# Nanobody substitutions against adenylate dimethylallyltransferase

The target is adenylate dimethylallyltransferase from Pantoea agglomerans pv. gypsophilae, an enzyme of cytokinin biosynthesis.

Target sequence: MRGNVYLLWGATTTGKTAFSVSVAKERGWSVIALDRFQGYHEISTGSGAPTNNELEKTERIYITPQRGLADGIITAKDYNYWLKSRVLSLPEGKSDFIIEGGSVSLLKEMVSDEFWADFLWEIKIFRAPSKDVFIKRAKRRITDMLHPEDGRPSIMDEVSSFFMNHKTIHPLEDIDGYRTIIDYCRCKKIGFDKLKIMTTDQEKIIISGIAEEYYAHALWQEQETPCFPHSWSRRW

Starting nanobody (VHH) sequence: QLQLVESGGGLVQAGGSMRLSCAASGTTSGYELGWHRQAPGKQRELVAKIFGENINYDDSVKGRFTISRDNTKNTVYLQMNSLKVEDTAVYYCAAQSVFDLDIFYWGQGTQVTVSS

Backbone model:
Amino acid sequence: MRGNVYLLWGATTTGKTAFSVSVAKERGWSVIALDRFQGYHEISTGSGAPTNNELEKTERIYITPQRGLADGIITAKDYNYWLKSRVLSLPEGKSDFIIEGGSVSLLKEMVSDEFWADFLWEIKIFRAPSKDVFIKRAKRRITDMLHPEDGRPSIMDEVSSFFMNHKTIHPLEDIDGYRTIIDYCRCKKIGFDKLKIMTTDQEKIIISGIAEEYYAHALWQEQETPCFPHSWSRRW
Amino acid sequence: QLQLVESGGGLVQAGGSMRLSCAASGTTSGYELGWHRQAPGKQRELVAKIFGENINYDDSVKGRFTISRDNTKNTVYLQMNSLKVEDTAVYYCAAQSVFDLDIFYWGQGTQVTVSS
């Protein structure tokens, strides 16, 4: 038996990141992101990576061996490989960690790998609330992404900077939040260099669109969550 | 896990029409749905795909084939008109998650044979 793993699984806006910080402080454990986007600095705000203040000095680890988003995102197979490599590099009896996120393909890859049967598992599932509650929480979070108070780039700044640096926004088109912004700009024929001149009414449309996208993702994620192996729920 | 089951294939004369259906075991919300085909000895190729109002066709089928979906029935259709012998293939239903591009499902396939 290699150690203890606490899986915190669920959709955005369910409070799982704040809960992961609380558990990390209580146990002295690191949190590994079960997410392939939060580790790319170009999209830290819009991917929902927790801020330094939100982390409260706890350690959050990203499994992203590639340097930039334009060079491609990590595959589920590569994520599982590098996660195992990181765990195998730990001293015996020091393989205790929290894994927190909602990436279905990353979880499916771990579920299908017998390596993970060598751990004692705890699992907490964060279920989406009613649509009205979910949308209200999502809109607050998205507003913070559009108007961050801590000096980090907004989600709009991230789109503009990516476009200016790479002359494309193609890598962003399939990422939650960014998809909605890009589609809106194309529909309204707004240049990606003009995102800061959007009206309050345009921003409201974007916020609502992203909130609906987050809710659709949460429902999809619940449908696609794999069955956990019996070895992950064993009593000790 | 989403399961896809095709129906509607068979034998048809050149110039004829055929409609394929693909029923999903759960909601197709959040999936781009499509039809691919594989002729004997060839690679599987995209025929048509649909997500929301966005529809794409392979050039070889434009104007002859129509893809549509019914989200309440979690079903995607391919209406094939003016069929040619070159359209003979196994036709596969496909679903790719827009939320996780590594999540992709195939149906079992249905044979379409166009005779001259």

Numbering runs sequentially along each chain and follows no antibody scheme. Every structure and outcome here is a computed prediction, with no laboratory measurement behind it.

The site is largely helical. The target's A216, H217 and W220 offer a packing surface, with E224 nearby. R36, A76, V104 and S105 present a positive charge and hydrogen-bonding groups, while E173, D174, R179, D183 and R186 form a region of mixed charge.

The starting nanobody, our first working design, engages mainly through its CDR3 loop. Its S97, F99, D100 and I103 gather around target W220, joined by Y31 from CDR1, and its D100 and D102 form salt bridges with target R36.

## L33I/V98I/F99G/D102E

Relative to the working design, L33I/V98I/F99G/D102E makes the predicted interaction much weaker. In CDR3, F99 lies against target A216, H217 and W220, and glycine has no side chain to replace it, although I98 takes up some of that surface. E102 preserves the salt bridge to target R36, and position 33 in CDR1 makes no lasting contact either way. Losing the ring is a plausible cause, but this candidate does not isolate it.

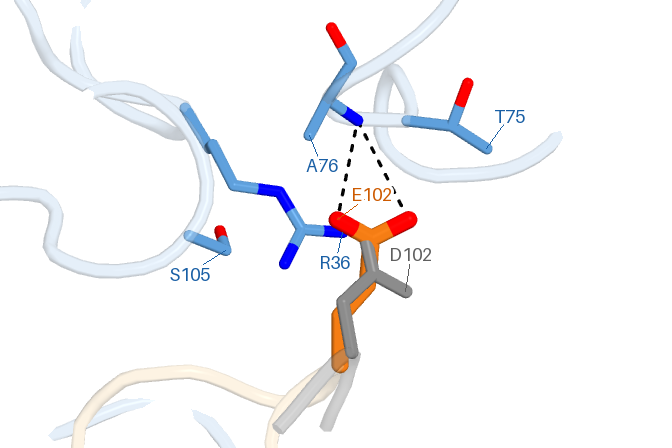
D102E, with the old side chain in gray, the new one in orange, and target R36, T75, A76 and S105 in blue. Dashes in these pictures mark polar contacts in a single prediction; some don't hold up in repeat predictions, and the text doesn't count them.

## E32Y

For E32Y, the computed verdict is a large loss. In CDR1, E32 has no stable partner on the target, whereas tyrosine hydrogen-bonds to target D174. Elsewhere, binder T27 loses its backbone hydrogen bond to target Q223, and binder I103 and Y105 lose packing against V104 and E224, respectively. The new bond may come at the expense of the wider fit.

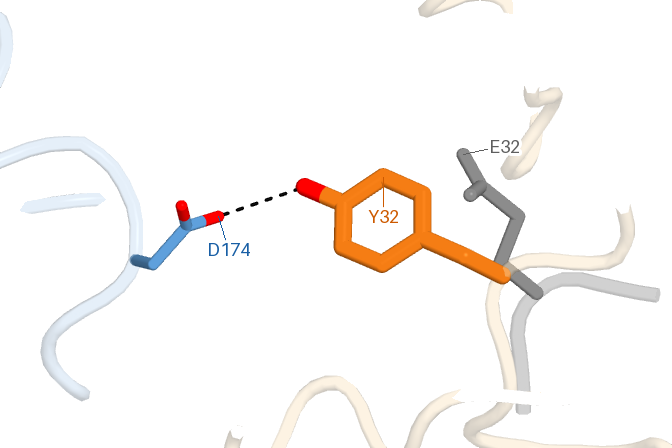
E32Y beside target D174.

## D100N/L101Y/I103L/Y105F

D100N/L101Y/I103L/Y105F is likely a major setback. These CDR3 substitutions remove the charge that pairs with target R36 and the hydroxyl that bonds to K108 and E224, while reshaping side chains that touch D174, V104, S105 and W220. The candidate cannot be placed reliably on the target, so its new contacts are unknown.

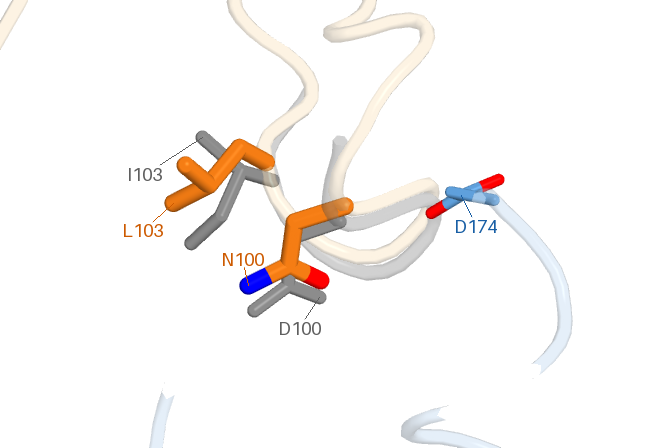
D100N and I103L with target D174, the old binder laid onto the new pose.

## N54R

The N54R substitution compromises predicted affinity. In CDR2, asparagine makes no persistent contact, while the longer arginine forms a salt bridge with target D174 but also approaches the positive R179. That repulsion, along with contacts lost by binder T27 and Y105, may outweigh the attraction.

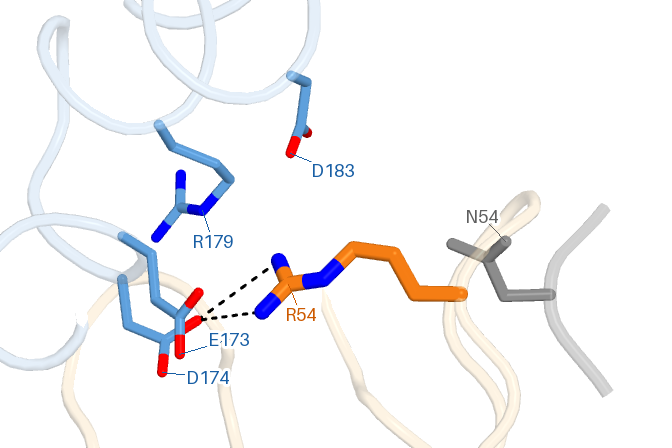
N54R with target E173, D174, R179 and D183.

## E32Y/F51H/N54R/V98I

Adding E32Y/F51H/N54R/V98I should make binding tighter, according to the prediction. Y32 both hydrogen-bonds to target D174 and rests against it. R54 pairs with target D183, though it still lies close to R179. I98 keeps valine's backbone hydrogen bond to R179 and adds packing there, while position 51 in CDR2 remains without a steady partner.

E32Y and N54R each lose alone, so their effects appear to depend on their surroundings. No single substitution can take the credit, and all four are carried into the working design.

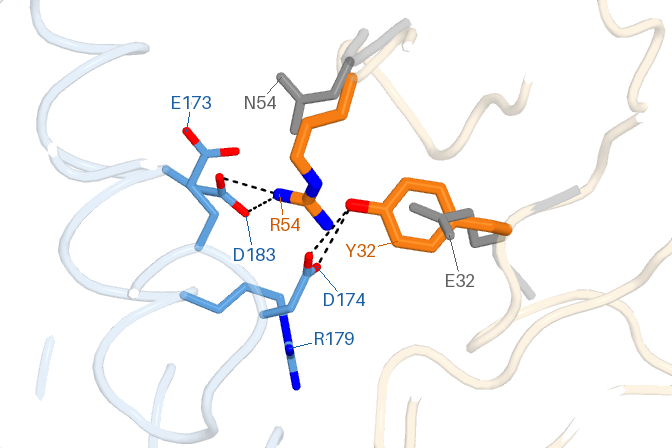
N54R and E32Y with target E173, D174, R179 and D183, the old binder laid onto the new pose.

## I103V

Note that I103V is expected to weaken the complex. Valine is one carbon smaller, and it keeps this CDR3 position against target S105 and W220 but no longer reaches V104. The salt bridge from binder R54 to target D183 also disappears, so the cost may not be purely local.

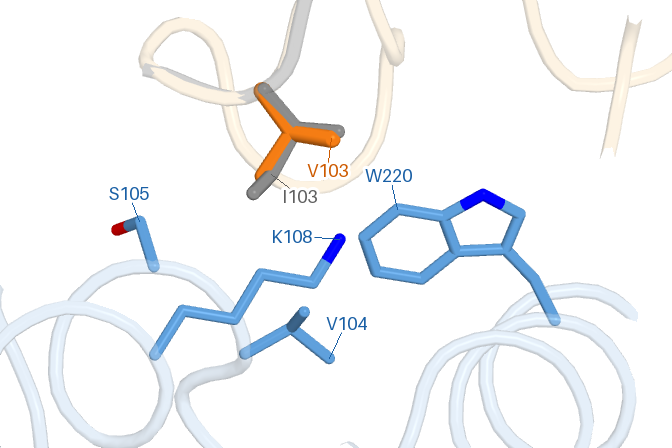
I103V with target V104, S105, K108 and W220.

## F99I

Compared with the working design, F99I makes the modelled interaction much weaker. Isoleucine still touches target H217 and W220 but misses A216, and binder Y32 and I98 lose packing too. Both side chains are hydrophobic, which suggests that shape matters: a branched chain may fit against the target's rings less well than a flat one.

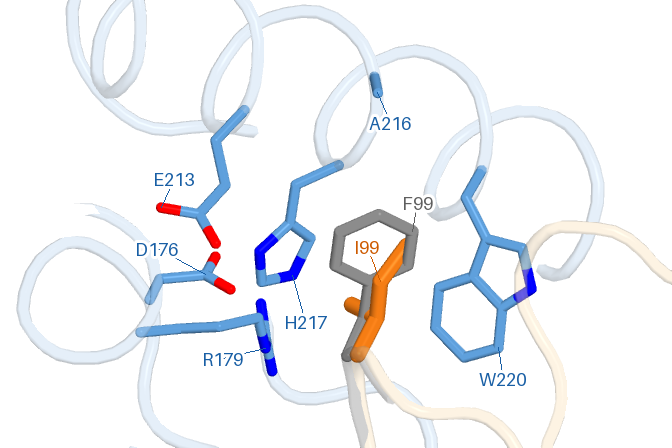
F99I with target D176, R179, E213, A216, H217 and W220.

## N56K

The predicted verdict on N56K is a gain. Neither side chain at this CDR2 position holds a steady contact here, and the only addition is a hydrogen bond from binder Y31 to target E224. The local contacts do not explain the result. K56 joins the working design.

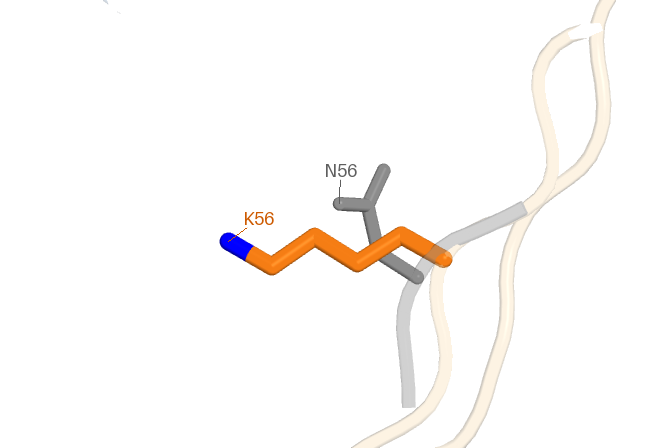
N56K, with no target residue close enough to be drawn.

## Y32K/R54K/F99Y/D100K

Y32K/R54K/F99Y/D100K is likely a severe setback. K100 puts a positive charge beside target R36, where aspartate makes a salt bridge, and gives up the hydrogen bonds to V104 and S105. Binder K32 loses target D174, K54 only grazes D183, and Y99 misses A216. The charge reversal at position 100 is an obvious suspect, though its share cannot be separated.

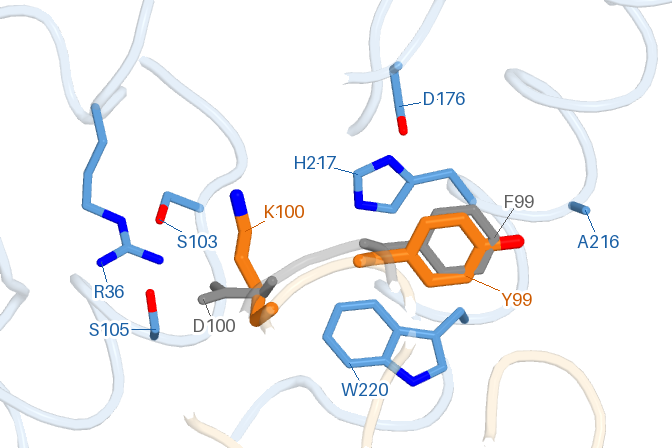
D100K and F99Y with target R36, S103, S105, D176, A216, H217 and W220.

## I103V in the presence of K56

Here I103V is expected to leave the strength of the complex about unchanged. Valine retains target S105 and W220 while losing V104 and K108. Binder R54 keeps its salt bridge this time, which might explain why the same substitution fares differently. The working design keeps I103.

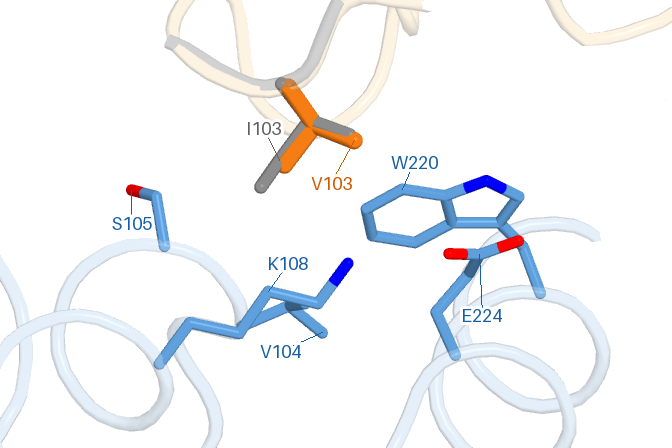
I103V with target V104, S105, K108, W220 and E224.

## G30N

The G30N substitution boosts predicted affinity. Glycine at this CDR1 position has no lasting contact, and asparagine only brushes target A216 and W220, while binder Y31 loses its bond to target E224. Such light contact explains little, although replacing a flexible glycine might steady the loop. N30 is carried forward.

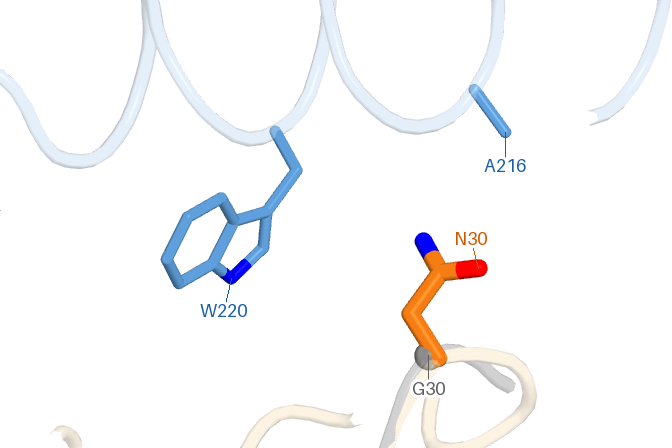
G30N with target A216 and W220.

## R54Y

Introducing R54Y is predicted to make binding much weaker. In the current working design, R54 forms salt bridges with target E173 and D183, despite lying near R186. Tyrosine offers only a hydrogen bond to E173. Binder K56, which by now pairs with target D174, loses that salt bridge as well. In this setting, a positive charge at position 54 seems to hold CDR2 against the acidic residues.

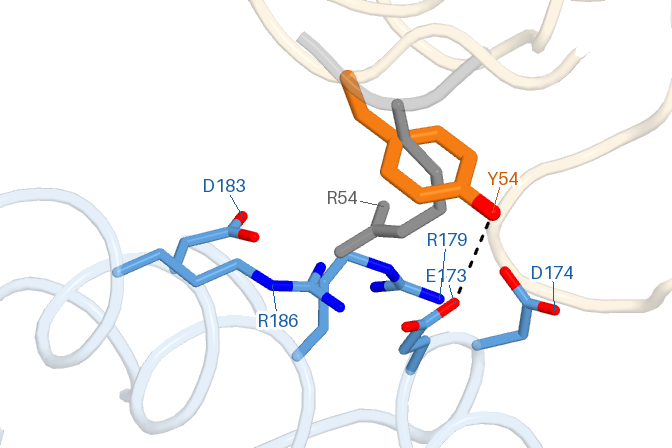
R54Y with target E173, D174, R179, D183 and R186.

## S97F/F99K/D102N/Y105H

Relative to the working design, S97F/F99K/D102N/Y105H makes the computed interaction far weaker. It adds bulk beside target W220, replaces the ring at binder position 99 with a charged chain, neutralizes a partner of target R36 and alters the residue that bonds to target E224. No dependable binding arrangement emerges, so the loss cannot be traced to any one contact.

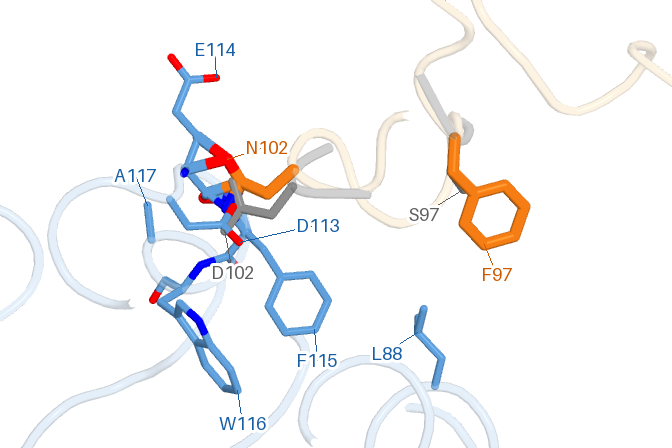
D102N and S97F with target L88, D113, E114, F115, W116 and A117, the old binder laid onto the new pose.

## F99H

For F99H, the computed verdict is neutral. Histidine sits against target H217 and W220 and loses A216, just as isoleucine does. Losing A216 is therefore unlikely to explain the cost of F99I by itself, and the flat aromatic ring shared by histidine and phenylalanine looks more important. F99 stays.

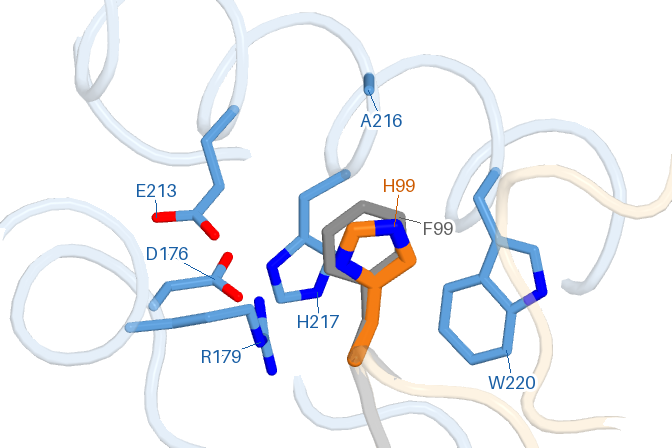
F99H with target D176, R179, E213, A216, H217 and W220.

## R54K

R54K is likely a wash. Lysine keeps the salt bridge to target D183 and trades E173 for D174, which binder K56 gives up. Its like-charged neighbor on the target becomes R179 instead of R186. Set beside R54Y, this suggests that positive charge matters more here than the exact pairing. R54 is retained.

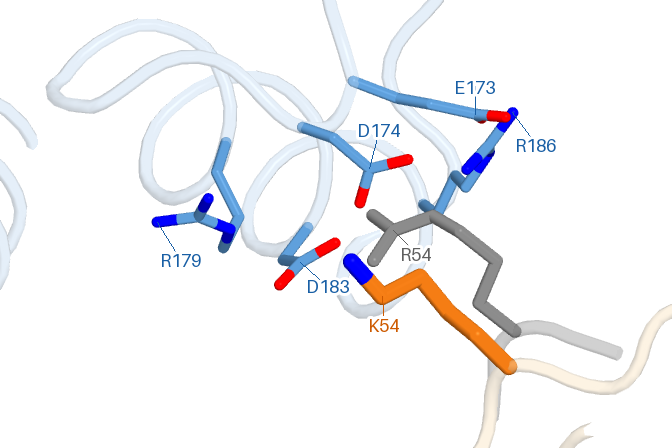
R54K with target E173, D174, R179, D183 and R186.

## Y32K/R54N/F99L/I103N

The Y32K/R54N/F99L/I103N combination severely compromises predicted affinity. It removes the tyrosine on target D174, the charge that pairs with E173 and D183, and the ring against H217 and W220, and it makes the hydrophobic partner of V104 polar. The candidate's placement is too uncertain to read new contacts from, and any of these changes could contribute.

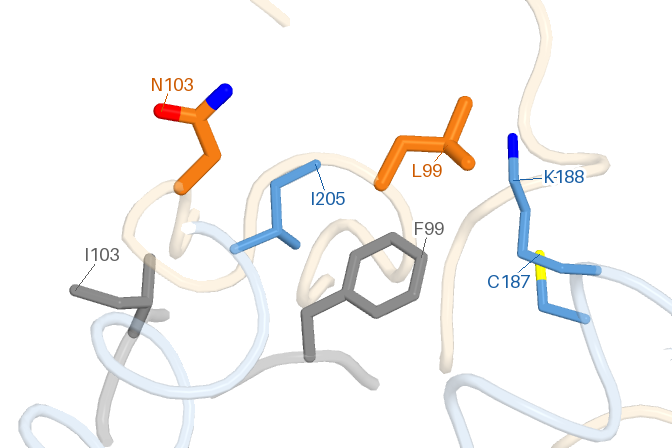
F99L and I103N with target C187, K188 and I205, the old binder laid onto the new pose.

## D100T

Adding D100T to the binder should weaken binding in the model. Threonine still nestles against target S105 and W220, but a backbone hydrogen bond replaces the salt bridge to R36, and aspartate's hydrogen bonds to V104 and S105 are gone. Binder D102 and I103 also lose some contacts. Packing alone apparently cannot stand in for the carboxylate.

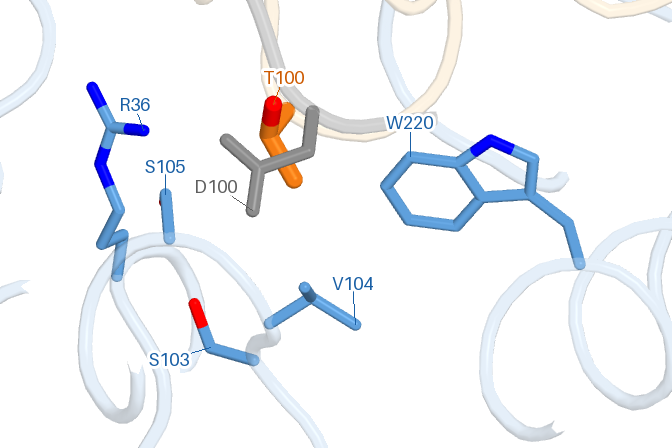
D100T with target R36, S103, V104, S105 and W220.

## D102E

Note that D102E is expected to leave the complex about as strong as before. Glutamate preserves the salt bridge to target R36 and the hydrogen bond to the backbone of A76. Its longer chain adds packing against R36 and S105, perhaps offset by packing lost at binder I98 and I103. Either acid seems to fit, and D102 stays.

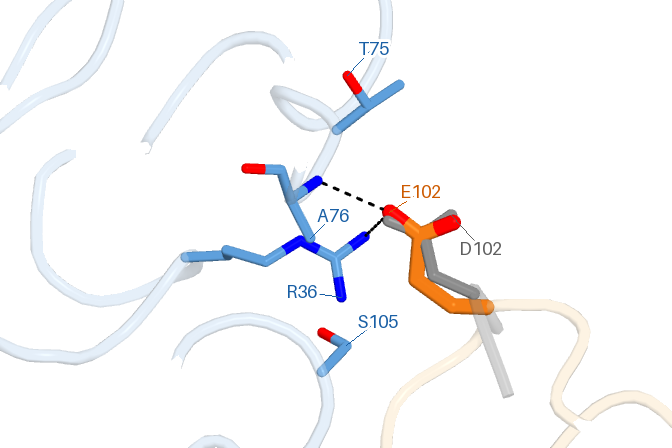
D102E with target R36, T75, A76 and S105.

## S97A

Relative to the working design, S97A makes the predicted interaction neither stronger nor weaker. Both small side chains lean on target W220 from CDR3, so the serine hydroxyl appears dispensable. The substitution is not carried forward.

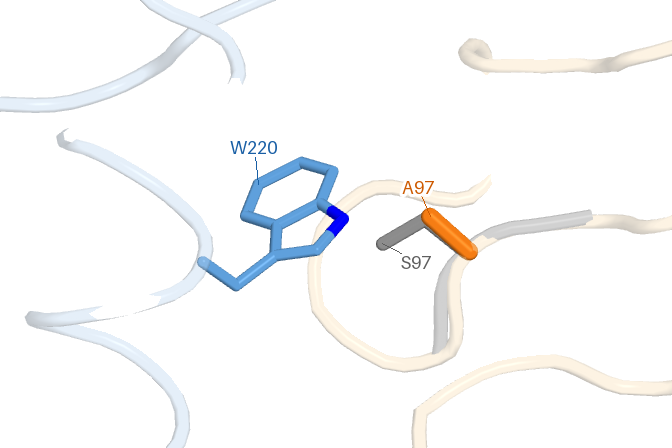
S97A beside target W220.

## The final design

The best design overall carries G30N/E32Y/F51H/N54R/N56K/V98I. It is predicted to bind far better than the start, and its interface is modelled with confidence.

Final sequence: QLQLVESGGGLVQAGGSMRLSCAASGTTSNYYLGWHRQAPGKQRELVAKIHGERIKYDDSVKGRFTISRDNTKNTVYLQMNSLKVEDTAVYYCAAQSIFDLDIFYWGQGTQVTVSS

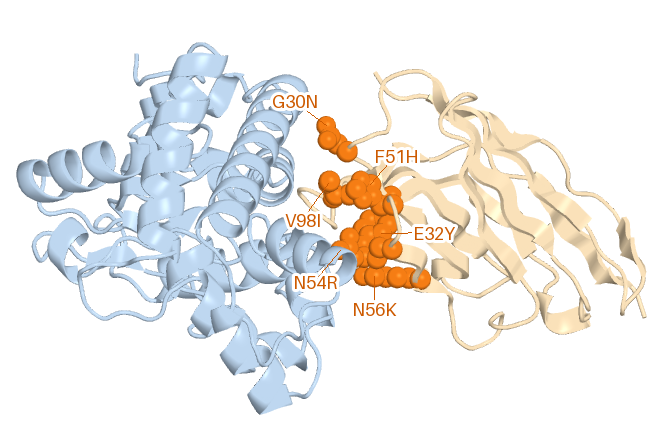
The whole final complex, with the target in pale blue, the binder in pale orange and the side chains that differ from the start as orange spheres.

## What this target wants from a binder

The predictions favor a CDR3 gathered around target W220 and paired by charge with R36. Binder position 99 does best with a flat ring, either phenylalanine or histidine. Position 100 favors aspartate, position 102 accepts either acid, and position 97 accepts serine or alanine. Isoleucine is the safer choice at 103, since valine loses in one setting and ties in another. Binder Y31, L101 and Y105 contact target W220, D174 and E224, respectively, but none is varied alone.

Toward target E173, D174 and D183, the predictions favor a positive CDR2, with arginine or lysine at 54 and lysine at 56. This holds alongside binder Y32, H51 and I98, whereas R54 or Y32 added alone to the start is unfavorable. Asparagine is preferred to glycine at binder position 30, for reasons the contacts leave open.

The changes to avoid, on these predictions, are trading the ring at 99 for a branched chain, removing the acid at 100, and removing the positive charge at 54 once the surrounding contacts are in place.